Reading the interface of a minibinder against nascent polypeptide-associated complex protein

The target, nascent polypeptide-associated complex protein from Thermoplasma volcanium: MIPGRMNSREMRRLMAQMGIKSTEMDDVKKVIFVGKEKDYVIENAQVTMIEAQGVKTFQVVGDFRETPKKQEGKKEETFPEDDIKLVMDQTGVAREKAIEALKAASGEPAQAILNLTQK

The starting minibinder, 84 residues long: SNPLYKGYFLAMQIDESDDALGEYAYIKDGKKIQSKIIIYRLRIKKDELIFVEIDDEKIKEKYKKLFEENLKVLNKQIDEIENN

This is the structural model for those sequences.
């Protein structure tokens, strides 16, 4: 599909007569691709959702550039920062150790503290 | 920086799952010059559309035919509309 073929209101109406719904997603300001090796951001994106026969197709057109993976966040399981800090403050362990203890305690800070303080 | 290398991405949500199959391509002078088919998990937020790559070969093969078939049907319908 080539961009630009579905931009007019008349074209969208004709497509609707054939059962093809086209919706411009004007509220979307940023499109992000999180890849295995690289991430990409499209900041001037034109996004069109096309629905035909129950299948949704998204057309995104714009200028895209590679971005550092720091915005996608680390893929770490995380707990509320207050819980991590509580475990660290009460036991003196490093952040990574506190996170490990919270994992073992199913996210319960009191249990994590008990586990770390028992020998 | 220049529009001559505008890219497009065409992602197809096959069912009600968050999975999507997409084509990533660069367009120059109205012609596609590079493309790749990638499987994504689609996440829709208020002002962001996020595609997260899924790296599973069985999922890729399963959806590749569906993507190509649905795209052909969609393009044919649009061509008929444009030709009146």
């Amino acid at each position: 599909m080539i961009p630009g073929r579905m931009n007019s209101r008349e074209m969208r109406r004709l497509m609707a007569q054939m059962g093809i719904k086209s919706t411009e997603m004007d509220d979307v300001k940023k499109v992000i691709f999180v890849g295995k090796e690289k991430d990409y951001v499209i900041e001037n994106a034109q996004v069109t959702m096309i629905e035909a026969q129950g299948v949704k197709t998204f057309q995104v057109v714009g200028d895209f550039r590679e971005t550092p993976k720091k915005q996608e966040g680390k893929k770490e399981e995380t707990f509320p920062e207050d819980d991590i800090k509580l475990v660290m403050d009460q036991t003196g362990v490093a952040r990574e150790k506190a996170i490990e203890a919270l994992k073992a305690a199913s996210g319960e800070p009191a249990q994590a503290i008990l586990n770390l303080t028992q020998k | 920086s220049n529009p001559l290398y505008k890219g497009y991405f065409l992602a197809m949500q096959i069912d009600e799952s968050d999975d999507a199959l997409g084509e990533y391509a660069y367009i120059k002078d109205g012609k596609k010059i590079q493309s790749k088919i990638i499987i994504y998990r689609l996440r829709i937020k208020k002002d962001e559309l996020i595609f997260v790559e899924i790296d599973d070969e069985k999922i890729k093969e399963k959806y590749k035919k569906l993507f190509e078939e649905n795209l052909k049907v969609l393009n044919k319908q649009i061509d008929e509309i444009e030709n009146n």

The site offers two exposed strand edges. Binder strand 1 pairs with the target backbone around K56 to G62, and binder strand 5 with the stretch around K30 to V34. Hydrophobic side chains gather around target F33 and F58, with charged residues at the margins.

None of these binders has been made or assayed; all structures and binding effects are predictions. Each mutant is compared with the parent sequence, the best design so far. Residues belong to the binder unless marked as the target's.

1. What happens with the loop mutation K46->G? Prediction: binding is about the same, and the parent sequence stays. K46 only grazes target D27, and glycine has no steady contact, so there seems to be little to lose.

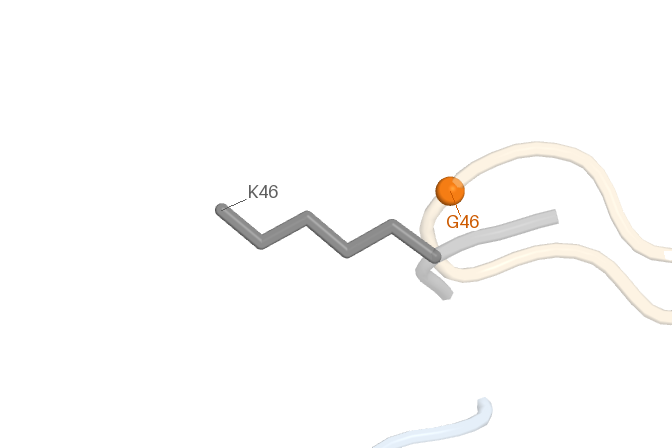
K46->G, with no target residue near enough to draw; close-ups show the old side chain in gray, the new in orange and target residues in blue. These views use one predicted model apiece and draw its polar contacts as dashes; the text follows the consensus of the predictions, so the two can differ.

2. How do A11->V in strand 1 and N75->E in the helix fare together? Prediction: the mutant is slightly favored by the calculation and becomes the parent sequence. Valine keeps the backbone hydrogen bond to target F58 and adds a nonpolar contact with target F33. Glutamate gives up a faint touch on target M1. Either mutation could be responsible.

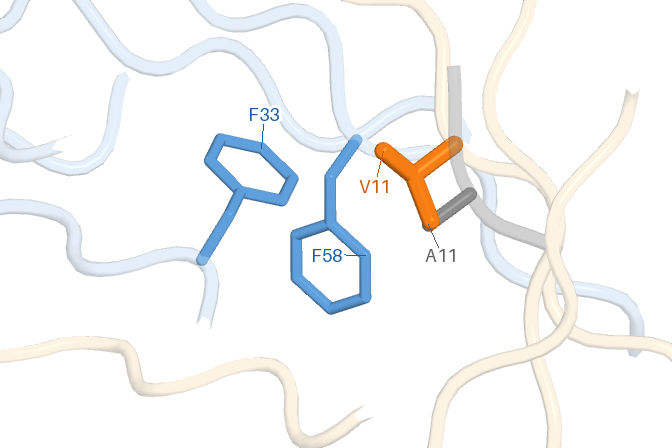
A11->V beside target F33 and F58.

3. What do two arginines do, Y5->R in strand 1 and I27->R in strand 2? Prediction: the mutant ties in silico, and neither is kept. Like tyrosine, R5 bonds to the backbone of target F64 and lies against target F64 and E66. It adds a salt bridge to that glutamate, perhaps offset by G7 losing its backbone bond to target G62. Neither residue at 27 makes steady contact.

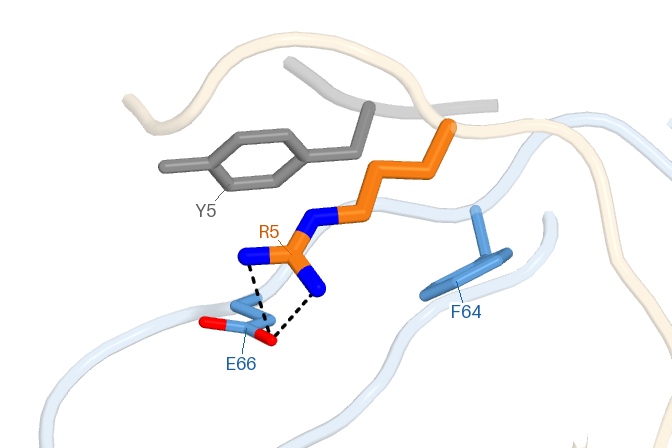
Y5->R near target F64 and E66, with the old binder laid onto the new pose.

4. What about L10->F in strand 1 with E16->L in a loop? Prediction: binding hardly changes, so the parent sequence stands. L10 rests against target T57 and Q59, whereas the larger ring keeps only the threonine. Position 16 has no lasting contact before or after.

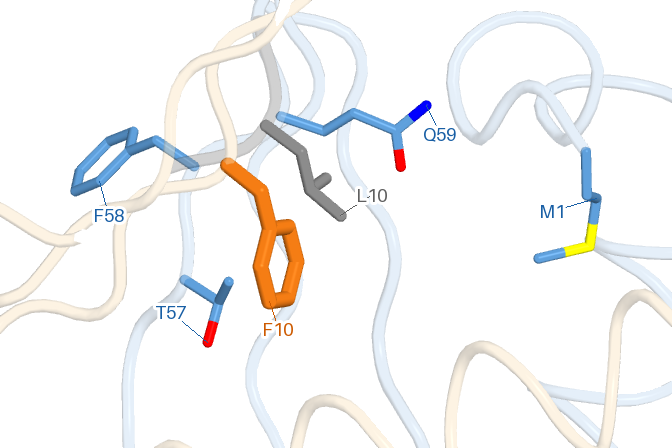
L10->F with target M1, T57, F58 and Q59.

5. What if V11->A returns alanine to strand 1? Prediction: this mutant outperforms in silico and becomes the parent sequence. The contact with target F33 disappears, but the backbone bond to target F58 remains. A small side chain may let the paired strands settle more easily. Elsewhere, Y26 meets target Y40, and K28 gains a salt bridge to target E66 while nearing the like charge of target K38. Only N75->E now distinguishes the design from the start.

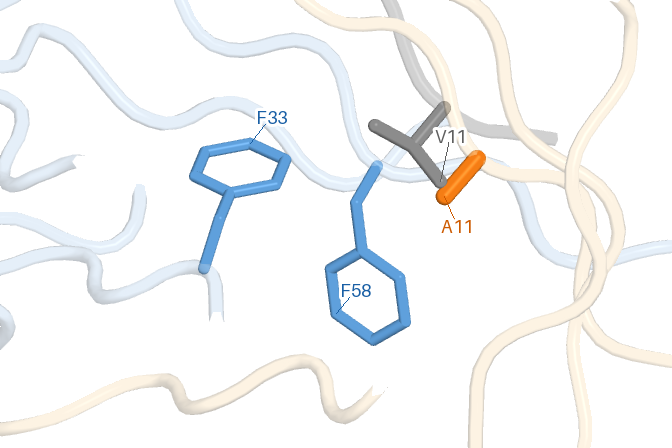
V11->A beside target F33 and F58.

6. How does Y5->R behave alone? Prediction: it is disfavored by the calculation, and tyrosine stays. The backbone bond to target F64 survives, but here arginine loses the contact with target E66 and forms no salt bridge. A flexible chain may replace a flat ring poorly unless its charge finds a partner.

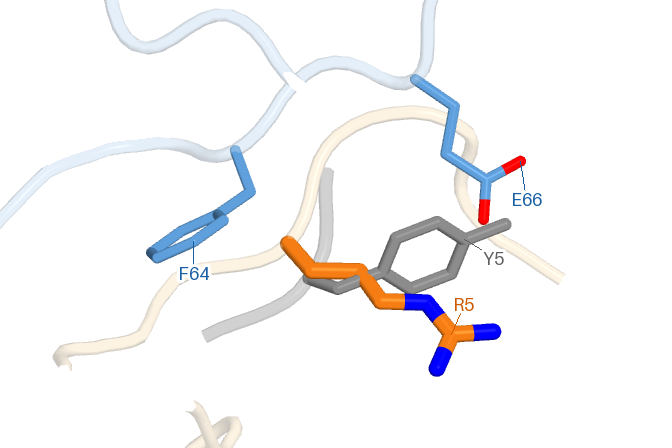
Y5->R near target F64 and E66.

7. What follows from A11->L in strand 1 and A25->V in strand 2? Prediction: the calculation has no preference, and the parent sequence is retained. Leucine reaches target F33 and keeps the backbone bond to target F58, while position 25 loses a glancing contact with target F64. The pose shifts, possibly making room for the added bulk.

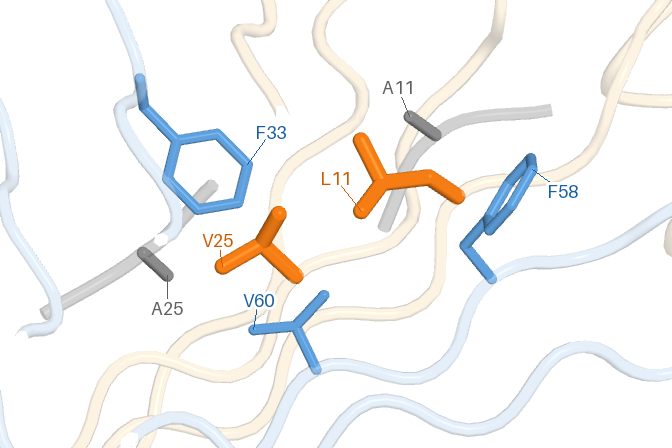
A11->L and A25->V with target F33, F58 and V60.

8. Do N2->Y in the opening loop and E75->D in the helix matter? Prediction: binding is essentially unchanged, and neither is carried forward. Tyrosine preserves the contact with target R65 and extends to target P68. Aromatic rings often sit well against proline, but no net benefit appears here. Neither acid at 75 steadily engages the target.

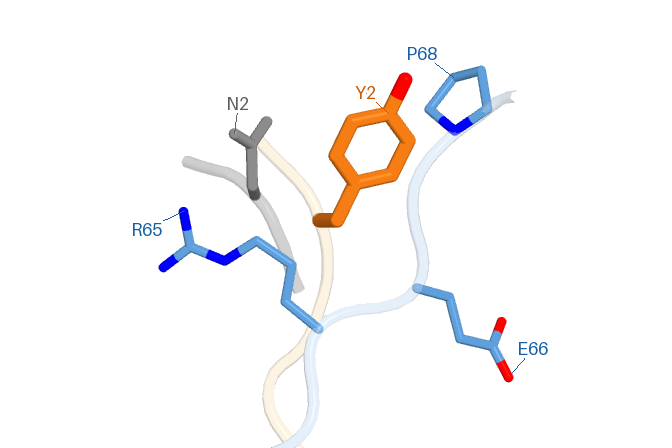
N2->Y with target R65, E66 and P68.

9. What comes of N2->K and L4->R in that loop, with L49->I and I50->E in strand 5? Prediction: the mutant underperforms in silico and is dropped. K2 puts a positive charge near target R65, where asparagine rests in the parent sequence. R4 gains a salt bridge to target D63 but loses leucine's contact with target R65. I49 keeps the strand pairing while trading target F58 for target V28, and E50 sets an acid against hydrophobic target I32 and V34. Repulsion and poorer nonpolar contact are plausible causes, though none is isolated.

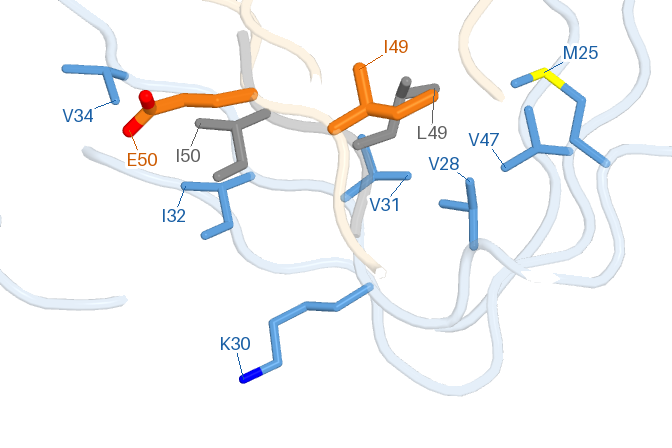
L49->I and I50->E among target residues including V28, K30, I32 and V34.

10. How does A11->L fare alongside the helix mutation N70->Q? Prediction: the pair is strongly disfavored by the calculation, and the parent sequence stays. Leucine retains its backbone bond and now presses against both target F33 and F58. Q70 exchanges a hydrogen bond to target T57 for contact with target V55. Crowding, the lost bond or both may matter; leucine is tolerated in mutant 7, so it cannot simply take the blame.

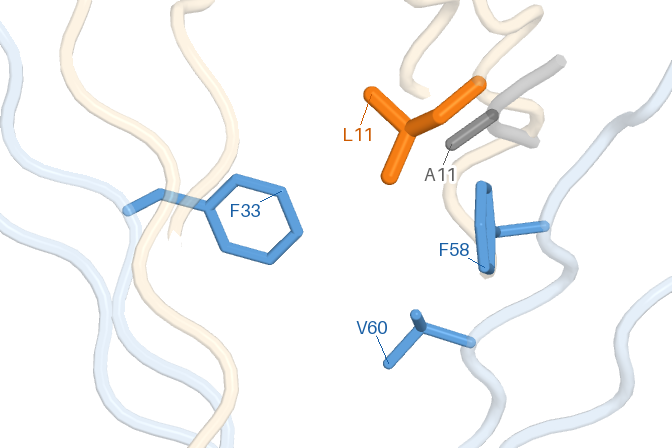
A11->L with target F33, F58 and V60.

11. What is the combined effect of D19->L, I44->R, E57->V and L74->F? Prediction: the mutant is predicted to bind better, and all four enter the parent sequence. In strand 4, where I44 has no steady contact, arginine forms a salt bridge to target D27. On the helix, L74 touches target I50 and T57, whereas F74 lies against target Q59. Positions 19 in strand 2 and 57 in a loop each shed an acid without engaging the target. The new charge pair is an attractive explanation, but the gain belongs to the group.

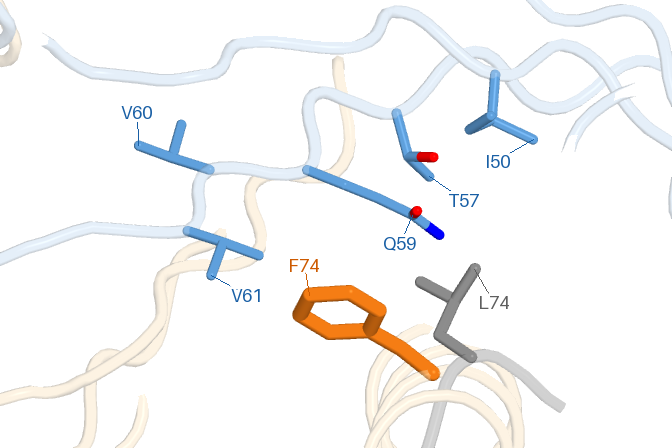
L74->F with target I50, T57, Q59, V60 and V61.

12. Where do N2->I, E48->T, F74->T and I81->F lead? Prediction: to a draw in silico, with none retained. I2 still meets target R65, and T48 in strand 5 keeps target I32 while adding target K30 and Q90. On the helix, T74 nearly loses target Q59, while F81, unlike isoleucine, reaches target M6, N7, S8 and M11. F51 also loses target F33, so gains and losses may cancel.

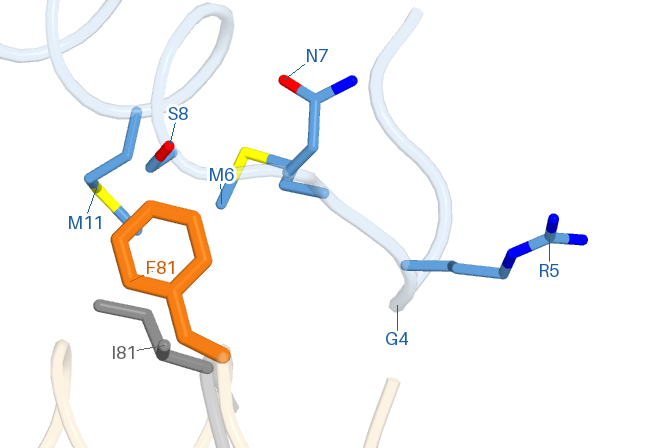
I81->F near target M6, N7, S8 and M11.

13. What about R41->L in strand 4 together with N70->Q? Prediction: the mutant slightly outperforms in silico and becomes the parent sequence. Neither residue at 41 holds a steady contact. N70 only brushes target V55 and T57 in this background, and Q70 brushes just the latter. These contacts do not explain the gain.

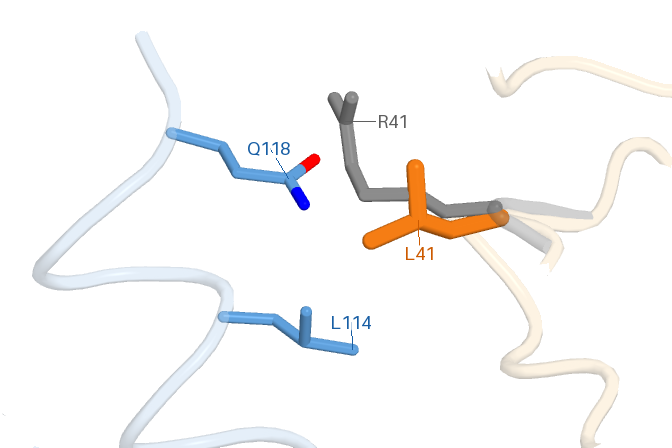
R41->L with target L114 and Q118, the old binder laid onto the new pose.

14. How does strand 1 respond to Y5->H? Prediction: binding is comparable, and tyrosine is kept. Both residues make the backbone bond to target F64, which needs no particular side chain. The smaller ring appears adequate.

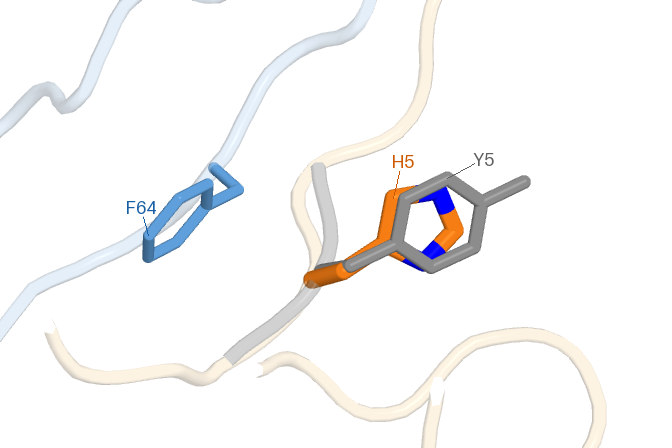
Y5->H beside target F64, with the old binder laid onto the new pose.

15. What happens when K46->G accompanies E75->N? Prediction: the calculation finds little difference, and the parent sequence stands. Glycine again removes a marginal contact with target D27, and neither residue at 75 has a steady partner. Although N75->E is the only mutation surviving from mutants 2 and 5, glutamate seems dispensable in this setting.

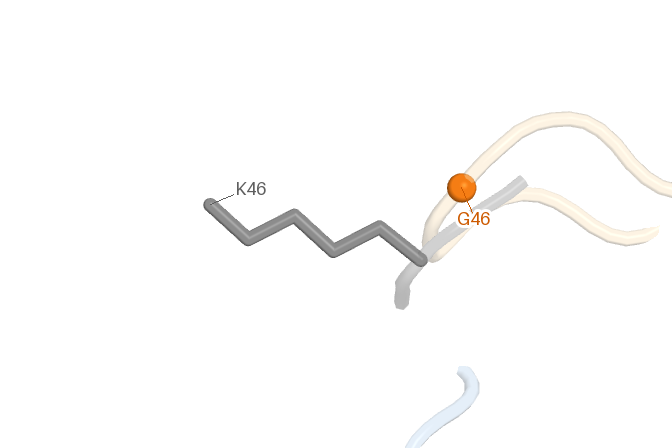
K46->G, with no target residue near enough to draw.

The best design overall is mutant 13: SNPLYKGYFLAMQIDESDLALGEYAYIKDGKKIQSKIIIYLLRRKKDELIFVEIDDVKIKEKYKKLFEEQLKVFEKQIDEIENN

It carries D19->L, R41->L, I44->R, E57->V, N70->Q, L74->F and N75->E. It is predicted to bind far better than the start, with moderate confidence in the modelled interface.

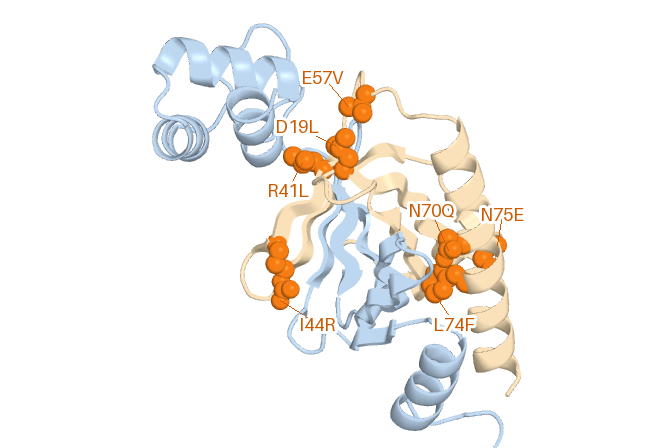
The final complex, with the target in pale blue, the binder in pale orange and side chains that differ from the start as orange spheres.

What, then, does this target want? The predictions favor backbone pairing along both edges: Y5, G7, F9, A11 and Q13 with target K56 to F64, and D47, L49, F51 and E53 with target K29 to K36. Hydrophobic side chains support that pairing, with F9 and F51 on target F33, L42 and L49 on target F58, and I50 and V52 on target I32 and V34. Aromatic Y24 and Y26 cover target Y40 and F64. At the rim, R44, K28 and D55 meet opposite charges on target D27, E66 and K36, respectively. Many of these positions are never varied, so their roles rest on the modelled structure.

The comparisons favor alanine over valine at 11, with leucine a risk, and a ring at 5, either tyrosine or histidine. More tentatively, they argue against a positive charge beside target R65 or an acid on the hydrophobic patch at target I32 and V34. Extra contact from a bulkier side chain does not by itself promise better predicted binding.